Biochemist: The target is an MGS-like domain-containing protein from Actinomycetes: MLAVLAVSEKRNIDTLAVGLLRLGWDVVATEGTQRLLAEAGHTVGAVADLAGAPTLLGGRVKTLTLSVMGGILARDTESDLAEIAEYGIPRIDLVCCNYYVLPEQEAGVDFAGFREKIDIGGPAMLRGAAKNSEHVIPLSDPDDYEGVLKLLEEGGGSPSAVSMSRRLELAEKAFGISAAYDESVRALFRA

The starting design is a 63-residue minibinder: SLESMPAYELQIYLVGLLRRQGDEEGLKQAKDLFYAYQAYKIPKAEYKARAIRLIEEAIARHS

Structure prediction before any mutation:
Amino acid sequence: MLAVLAVSEKRNIDTLAVGLLRLGWDVVATEGTQRLLAEAGHTVGAVADLAGAPTLLGGRVKTLTLSVMGGILARDTESDLAEIAEYGIPRIDLVCCNYYVLPEQEAGVDFAGFREKIDIGGPAMLRGAAKNSEHVIPLSDPDDYEGVLKLLEEGGGSPSAVSMSRRLELAEKAFGISAAYDESVRALFRA
Amino acid sequence: SLESMPAYELQIYLVGLLRRQGDEEGLKQAKDLFYAYQAYKIPKAEYKARAIRLIEEAIARHS
């Protein structure tokens, strides 16, 4: 099993990562999340290593790749799993992403700086996982990490331990955070 | 070491090695093995043991 961790809100991410590693999962993270876990004494892989290529365009293209998105969007069908295996794309079983609301534009926000900080890759991964929630566990709320870990532990580390009902609840949250993020970005463009 | 590598990293390394060698039969074996692991037909430990053997055999053919 493989998990991708890409979070701006750091609360409980170490609990999630350690729990998954104890269950025998492989874990990869974005640079900021990977660095935080390393400082806490936990080594995880880099999400960039899934791409088989470096980041592009000064880091603007990190996770929006065929390797990452193919691993997230693959269904549990013979044809999809054979297709991603053909390209050496690892299947992803869990995506944990969150991103914070950008500041309100009230005090002369640097508009070029604001646009550069808009997260595209994180929302794309989370929305992909939520769309494919039948096959990928979509996490976005730090208060859900412990409960999902407990289900996985009780199921011997299998992703099937997380019911379809639970996956749909997590997917609804994921689209909720995505909608709130897009509204905050939209509001800054209108200002 | 190979034993310390996660499964996704072993697969990337194995496929890259076999492509550089032009080993089409080996590539098919590596892809079939990875498919079995990803479809939950074999556990991670079995995948890794077999992937490492394929890596070692490929290295031996070119040494």

Where do they meet?

Structural biologist: The target offers a nonpolar patch around L2, V28, L50 and P90, a helix running from E78 to Y87, and loop backbone near M1, G24 and G88 to R91. Its D26, D49, E86 and D93 add negative charge. All structures and outcomes here are computed, with none measured by experiment.

Biochemist: Rate the binder swaps Y37->F + K44->Y as positive, negative or null for affinity.

Structural biologist: Strongly negative, most likely. Binder Y37 hydrogen-bonds to the backbone of target M1, while K44 bonds to the target's G24 backbone and forms a salt bridge with D26. The swaps remove both a hydroxyl and a charge. No reliable pose emerges, and their effects can't be separated.

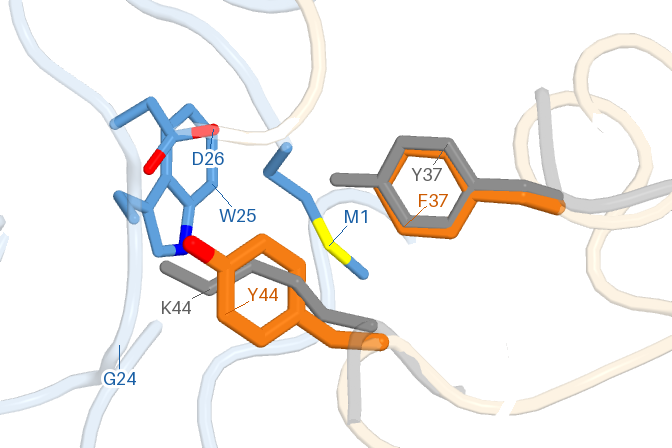
Y37->F + K44->Y laid onto the earlier pose near target M1, G24 and D26, with old side chains gray, new ones orange and target residues blue. Here and below, any dashes link polar atoms that lie close in one sampled model; the description keeps to bonds found in a majority of the models.

Biochemist: Is binding gained or reduced with Y37->F + Y40->F?

Structural biologist: Sharply reduced, in the prediction. Binder Y40, in a loop, rests against target M1 and R91 and hydrogen-bonds to D93. Phenylalanine keeps each ring but drops its hydroxyl, and the complex can't be modelled with confidence. The hydroxyls may matter, though neither swap is isolated.

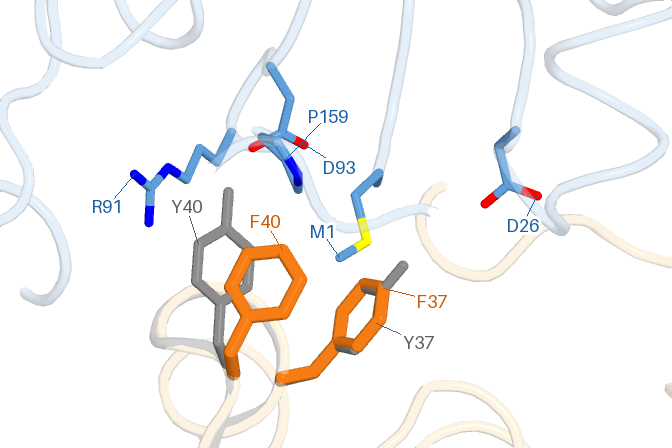
Y37->F + Y40->F laid onto the earlier pose near target M1, R91 and D93.

Biochemist: Judge the I12->P candidate: does binding drop?

Structural biologist: No, it's predicted to climb, and this becomes the running best. In the binder's first helix, I12 only grazes target D49, L50 and G88, and proline makes no lasting contact. Binder F34 gains target G88, P6 and A7 lose their hold on target D26, and E9 approaches the like-charged target D49. Proline may reseat the helix, but these contacts don't explain the gain.

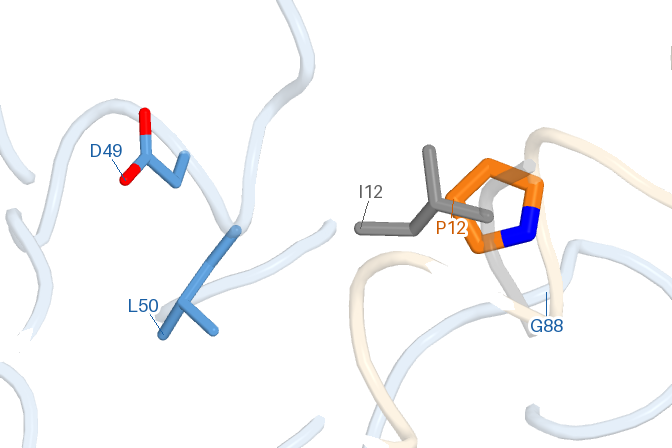
I12->P beside target D49, L50 and G88.

Biochemist: How would you rate Y8->I?

Structural biologist: Very negative, most likely. Binder Y8 lies across target L2, D26, V28, L50 and P90, and isoleucine yields no dependable pose. Being hydrophobic seems insufficient: a short, branched side chain probably can't span the patch as the ring does.

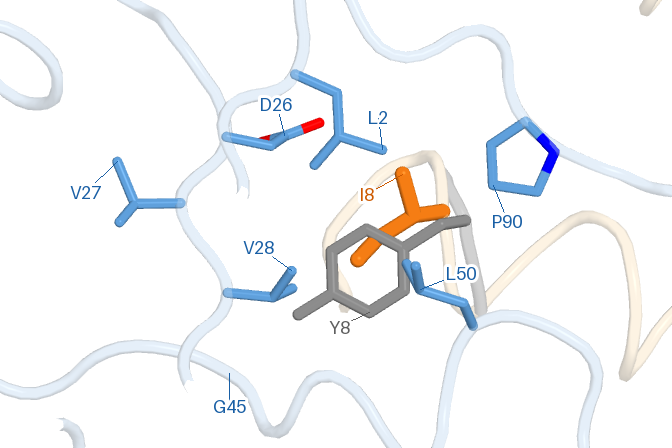
Y8->I among target L2, D26, V28, L50 and P90.

Biochemist: Is binding gained or reduced with Y40->I?

Structural biologist: Greatly reduced, as computed, with no trustworthy pose. Isoleucine offers neither the flat ring that lies on target M1 and R91 nor the hydroxyl that reaches D93.

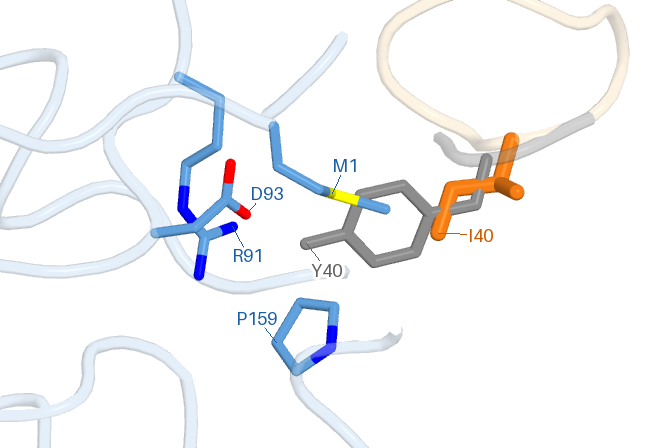
Y40->I near target M1, R91 and D93.

Biochemist: Judge Q11->E: does binding drop?

Structural biologist: No, it's expected to hold steady, and the running best keeps Q11. That first-helix glutamine has no persistent target contact, and glutamate merely brushes target A85 and G88, neither of which can pair with its charge.

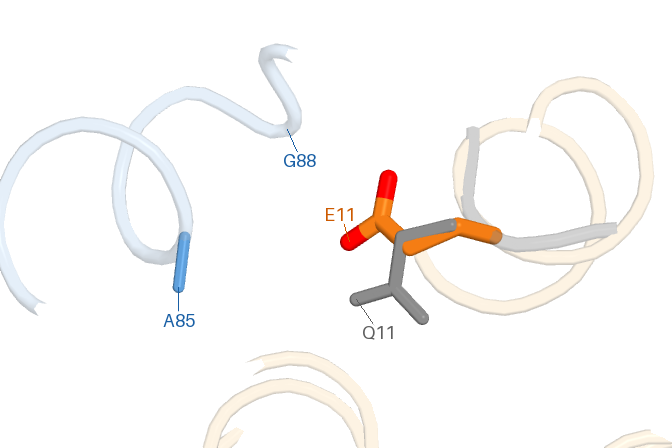
Q11->E near target A85 and G88.

Biochemist: Positive, negative or null for Q38->N?

Structural biologist: Positive, most likely, and it joins the running best. From the binder's second helix, both amides hydrogen-bond to the backbone of target I89 and R91 and press against P90 and R91. With contacts unchanged, I can only suggest that the shorter asparagine gives up less flexibility to make the same bonds.

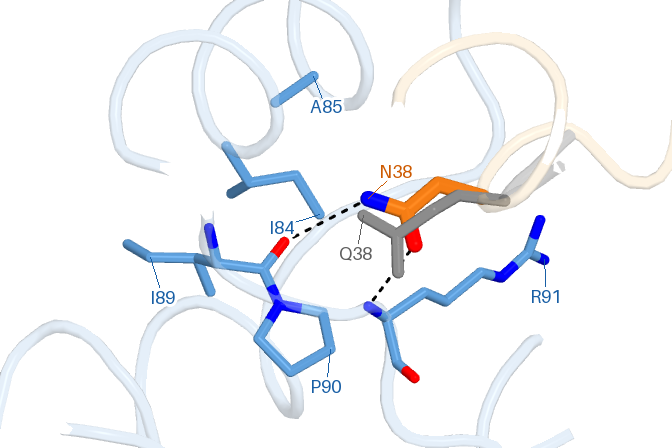
Q38->N beside target I89, P90 and R91.

Biochemist: Is binding gained or reduced with A7->R?

Structural biologist: Heavily reduced, by prediction. Binder A7 hardly meets target D26, whereas arginine forms a salt bridge with it. Binder E9 and Q11 also gain contacts, but Y8 loses target L2 and P90, and F34 loses target I89. The new charge pair seems to come at the cost of more valuable packing.

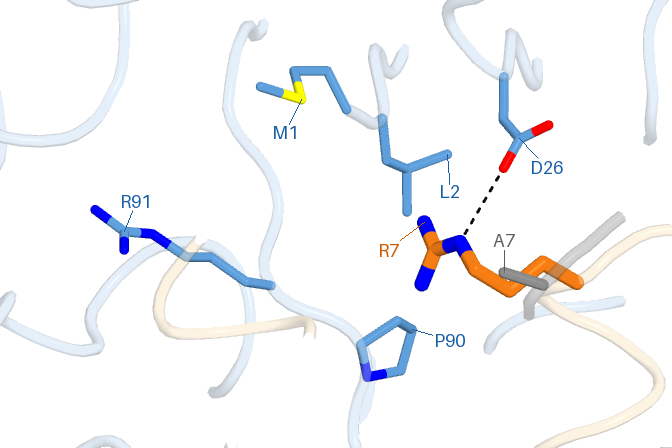
A7->R near target L2, D26 and P90.

Biochemist: Judge Y40->I again, now with N38 in place: does binding drop?

Structural biologist: Yes, the modelled binding drops. Isoleucine only skims target M1, D93 and P159, giving up tyrosine's packing and its hydrogen bond to D93. Binder Y37 also loses its bond to target M1, and N38's backbone its bond to target R91, so Y40 may steady its neighbours too.

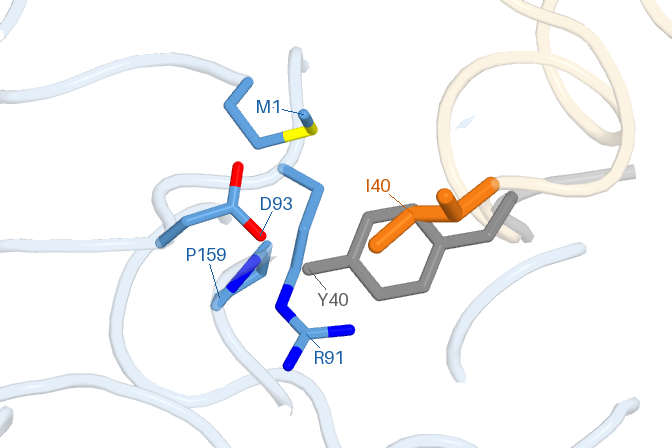
Y40->I beside target M1, R91, D93 and P159.

Biochemist: Rate K44->L for affinity.

Structural biologist: Strongly negative, most likely. From the binder's third helix, lysine's amino group engages both the backbone of target G24 and the carboxylate of D26. Leucine can bond to neither and scarcely reaches them. Binder A7 regains a backbone bond to target D26, apparently too little to compensate.

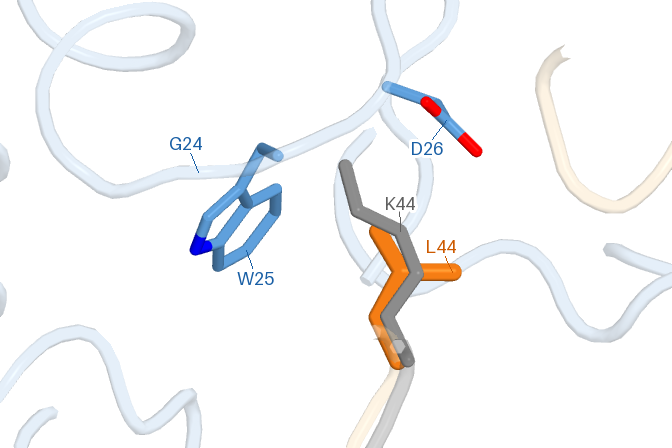
K44->L near target G24, W25 and D26.

Biochemist: Is binding gained or reduced with Y35->A?

Structural biologist: Reduced, in the model. Binder Y35, on the second helix, lies along target E78, L81 and A82. Alanine makes only glancing contact with target L81 and A85, probably leaving that helix face less well covered.

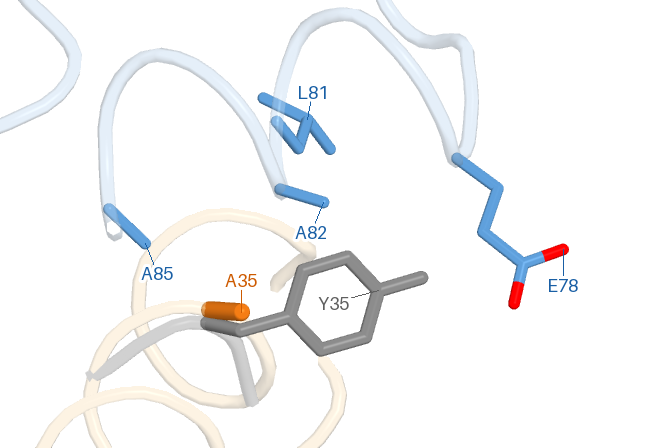
Y35->A against target E78, L81, A82 and A85.

Biochemist: Judge P6->H + K44->T: does binding drop?

Structural biologist: Yes, a steep drop is predicted. In the binder's opening loop, histidine packs against target D26 and hydrogen-bonds to it, where proline was marginal. Threonine loses lysine's bonds to target G24 and D26. Binder Y37's bond to target M1 and Y40's packing against target D93 also go. Given the leucine result, I suspect the missing lysine, though the swaps come together.

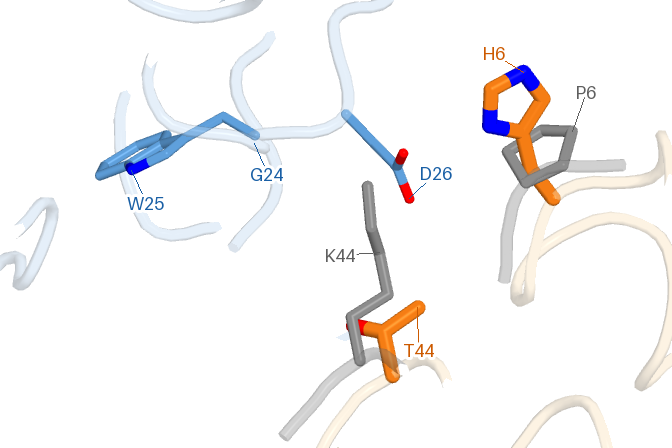
P6->H + K44->T near target G24, W25 and D26.

Biochemist: How do you rate K44->E?

Structural biologist: Very negative, most likely, and no convincing pose is found. Glutamate can't donate lysine's hydrogen bond to target G24, and its charge would be expected to repel target D26.

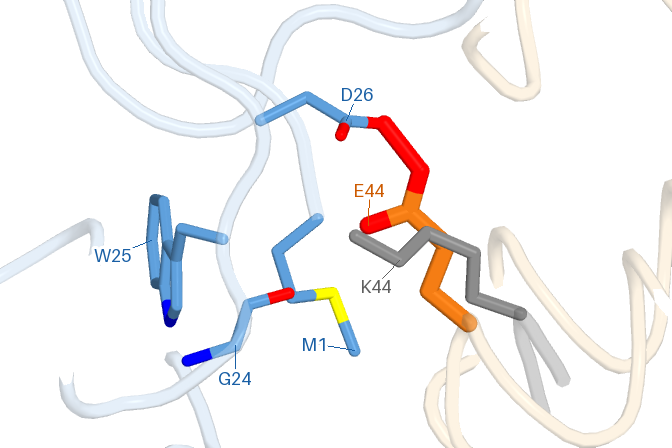
K44->E near target M1, G24 and D26.

Biochemist: Is binding gained or reduced with F34->A?

Structural biologist: Gained, according to the prediction, so A34 enters the running best. This second-helix phenylalanine contacts target A85, G88, I89 and P90, and alanine keeps only A85. Binder Y37 loses its bond to target M1, and N38 its packing against target P90. However, binder Q11 and V15 now meet target G88, and E9 meets target D49. Removing the ring may let the first helix settle closer.

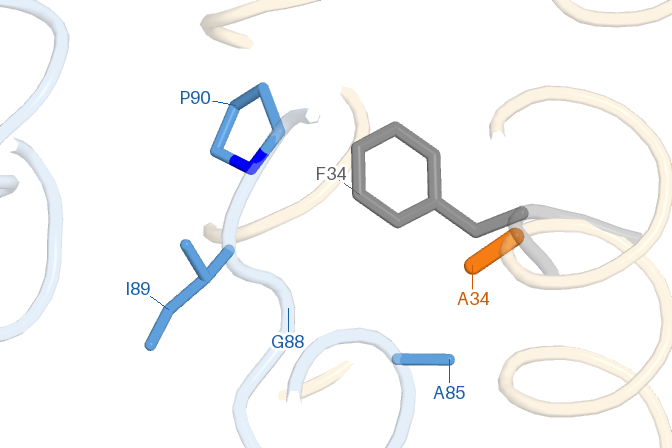
F34->A beside target A85, G88, I89 and P90.

Biochemist: Judge P43->S: does binding drop?

Structural biologist: No, it's predicted to stay about level, so P43 remains. Neither residue makes sustained contact with the target from this binder loop.

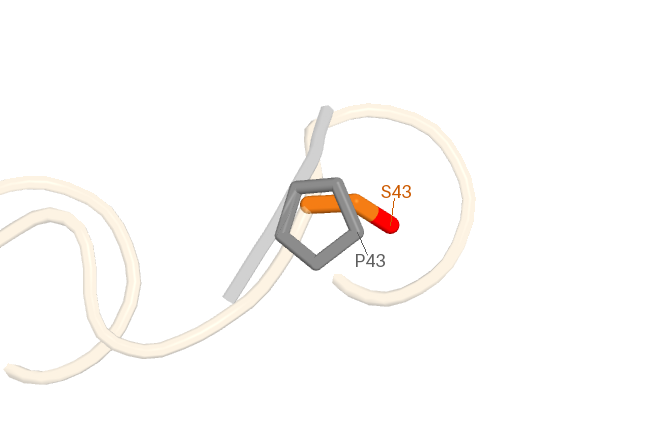
P43->S, with no target residue close enough to be drawn.

Biochemist: Rate P12->H + K44->G.

Structural biologist: Strongly negative, most likely. Binder P12 just grazes target G88 and P90, while histidine packs against target A51 and bonds to its backbone. Binder Q11 and Y37 gain hydrogen bonds too, and E9 leaves target D49. Glycine, though, forfeits all of lysine's contacts with target G24 and D26. That loss plausibly dominates, but histidine's own effect is unknown.

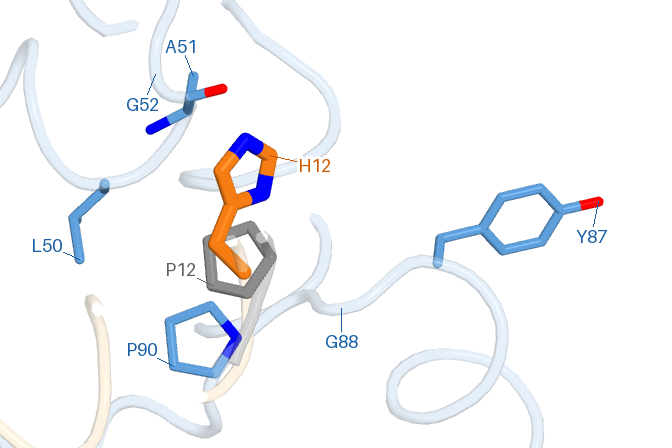
P12->H near target L50, A51, G88 and P90.

Biochemist: Is binding gained or reduced with E9->A + A34->E?

Structural biologist: Gained, as modelled, and both swaps are kept. Binder E9 presses against target D49, acid against acid, and alanine only brushes it, which should ease repulsion. Binder E34 reaches target G88 as well as A85. Binder K31 gains packing against target A82 and A85, Q11 shifts from target G88 to P90, and Y40 loses its packing against target D93. Either swap, or both, could account for the gain.

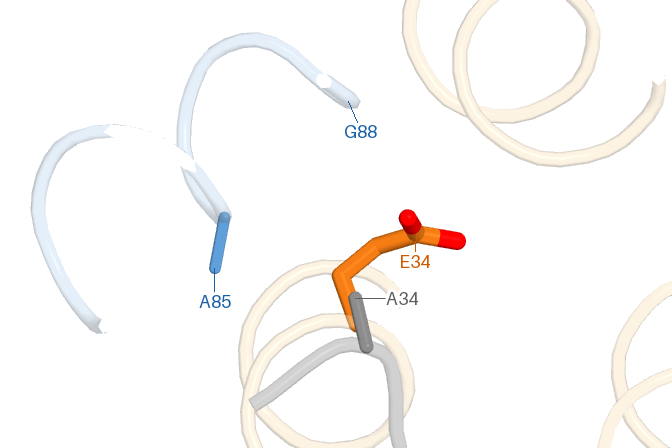
A34->E beside target A85 and G88.

Biochemist: Which design is best overall?

Structural biologist: That last candidate, with a confidently modelled interface and predicted binding far better than the start's. Relative to the start, it carries E9->A + I12->P + F34->E + Q38->N: SLESMPAYALQPYLVGLLRRQGDEEGLKQAKDLEYAYNAYKIPKAEYKARAIRLIEEAIARHS

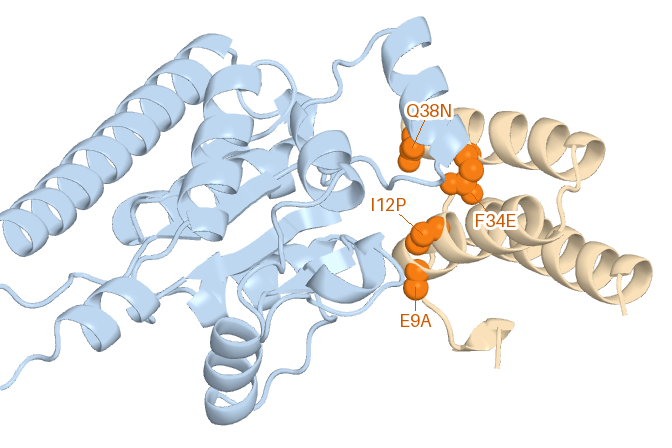
The final complex, with the target pale blue, the binder pale orange and side chains that differ from the start as orange spheres.

Biochemist: So what does this target want from a binder?

Structural biologist: The predictions favor tyrosine at three binder positions: Y8 across the target's L2, V28, L50 and P90 patch, Y35 along its L81 and A82, and Y40 against its M1 and R91, bonding to D93. They favor lysine at binder position 44 for target G24 and D26, since every candidate lacking it fares far worse. A short amide at binder position 38 suits the backbone of target I89 and R91.

Around these, the final model has binder V15 against target Y87 and G88, R19 in a salt bridge with target E86, and K31 along the target helix, though no swap tests them. Proline is preferred to isoleucine at binder position 12, and alanine to phenylalanine at 34, where glutamate also works alongside A9.

The predictions argue against replacing those three tyrosines with smaller aliphatic residues, and against adding a salt bridge that disturbs Y8, as R7 appears to. They also discourage an acid facing target D26, and possibly one facing D49.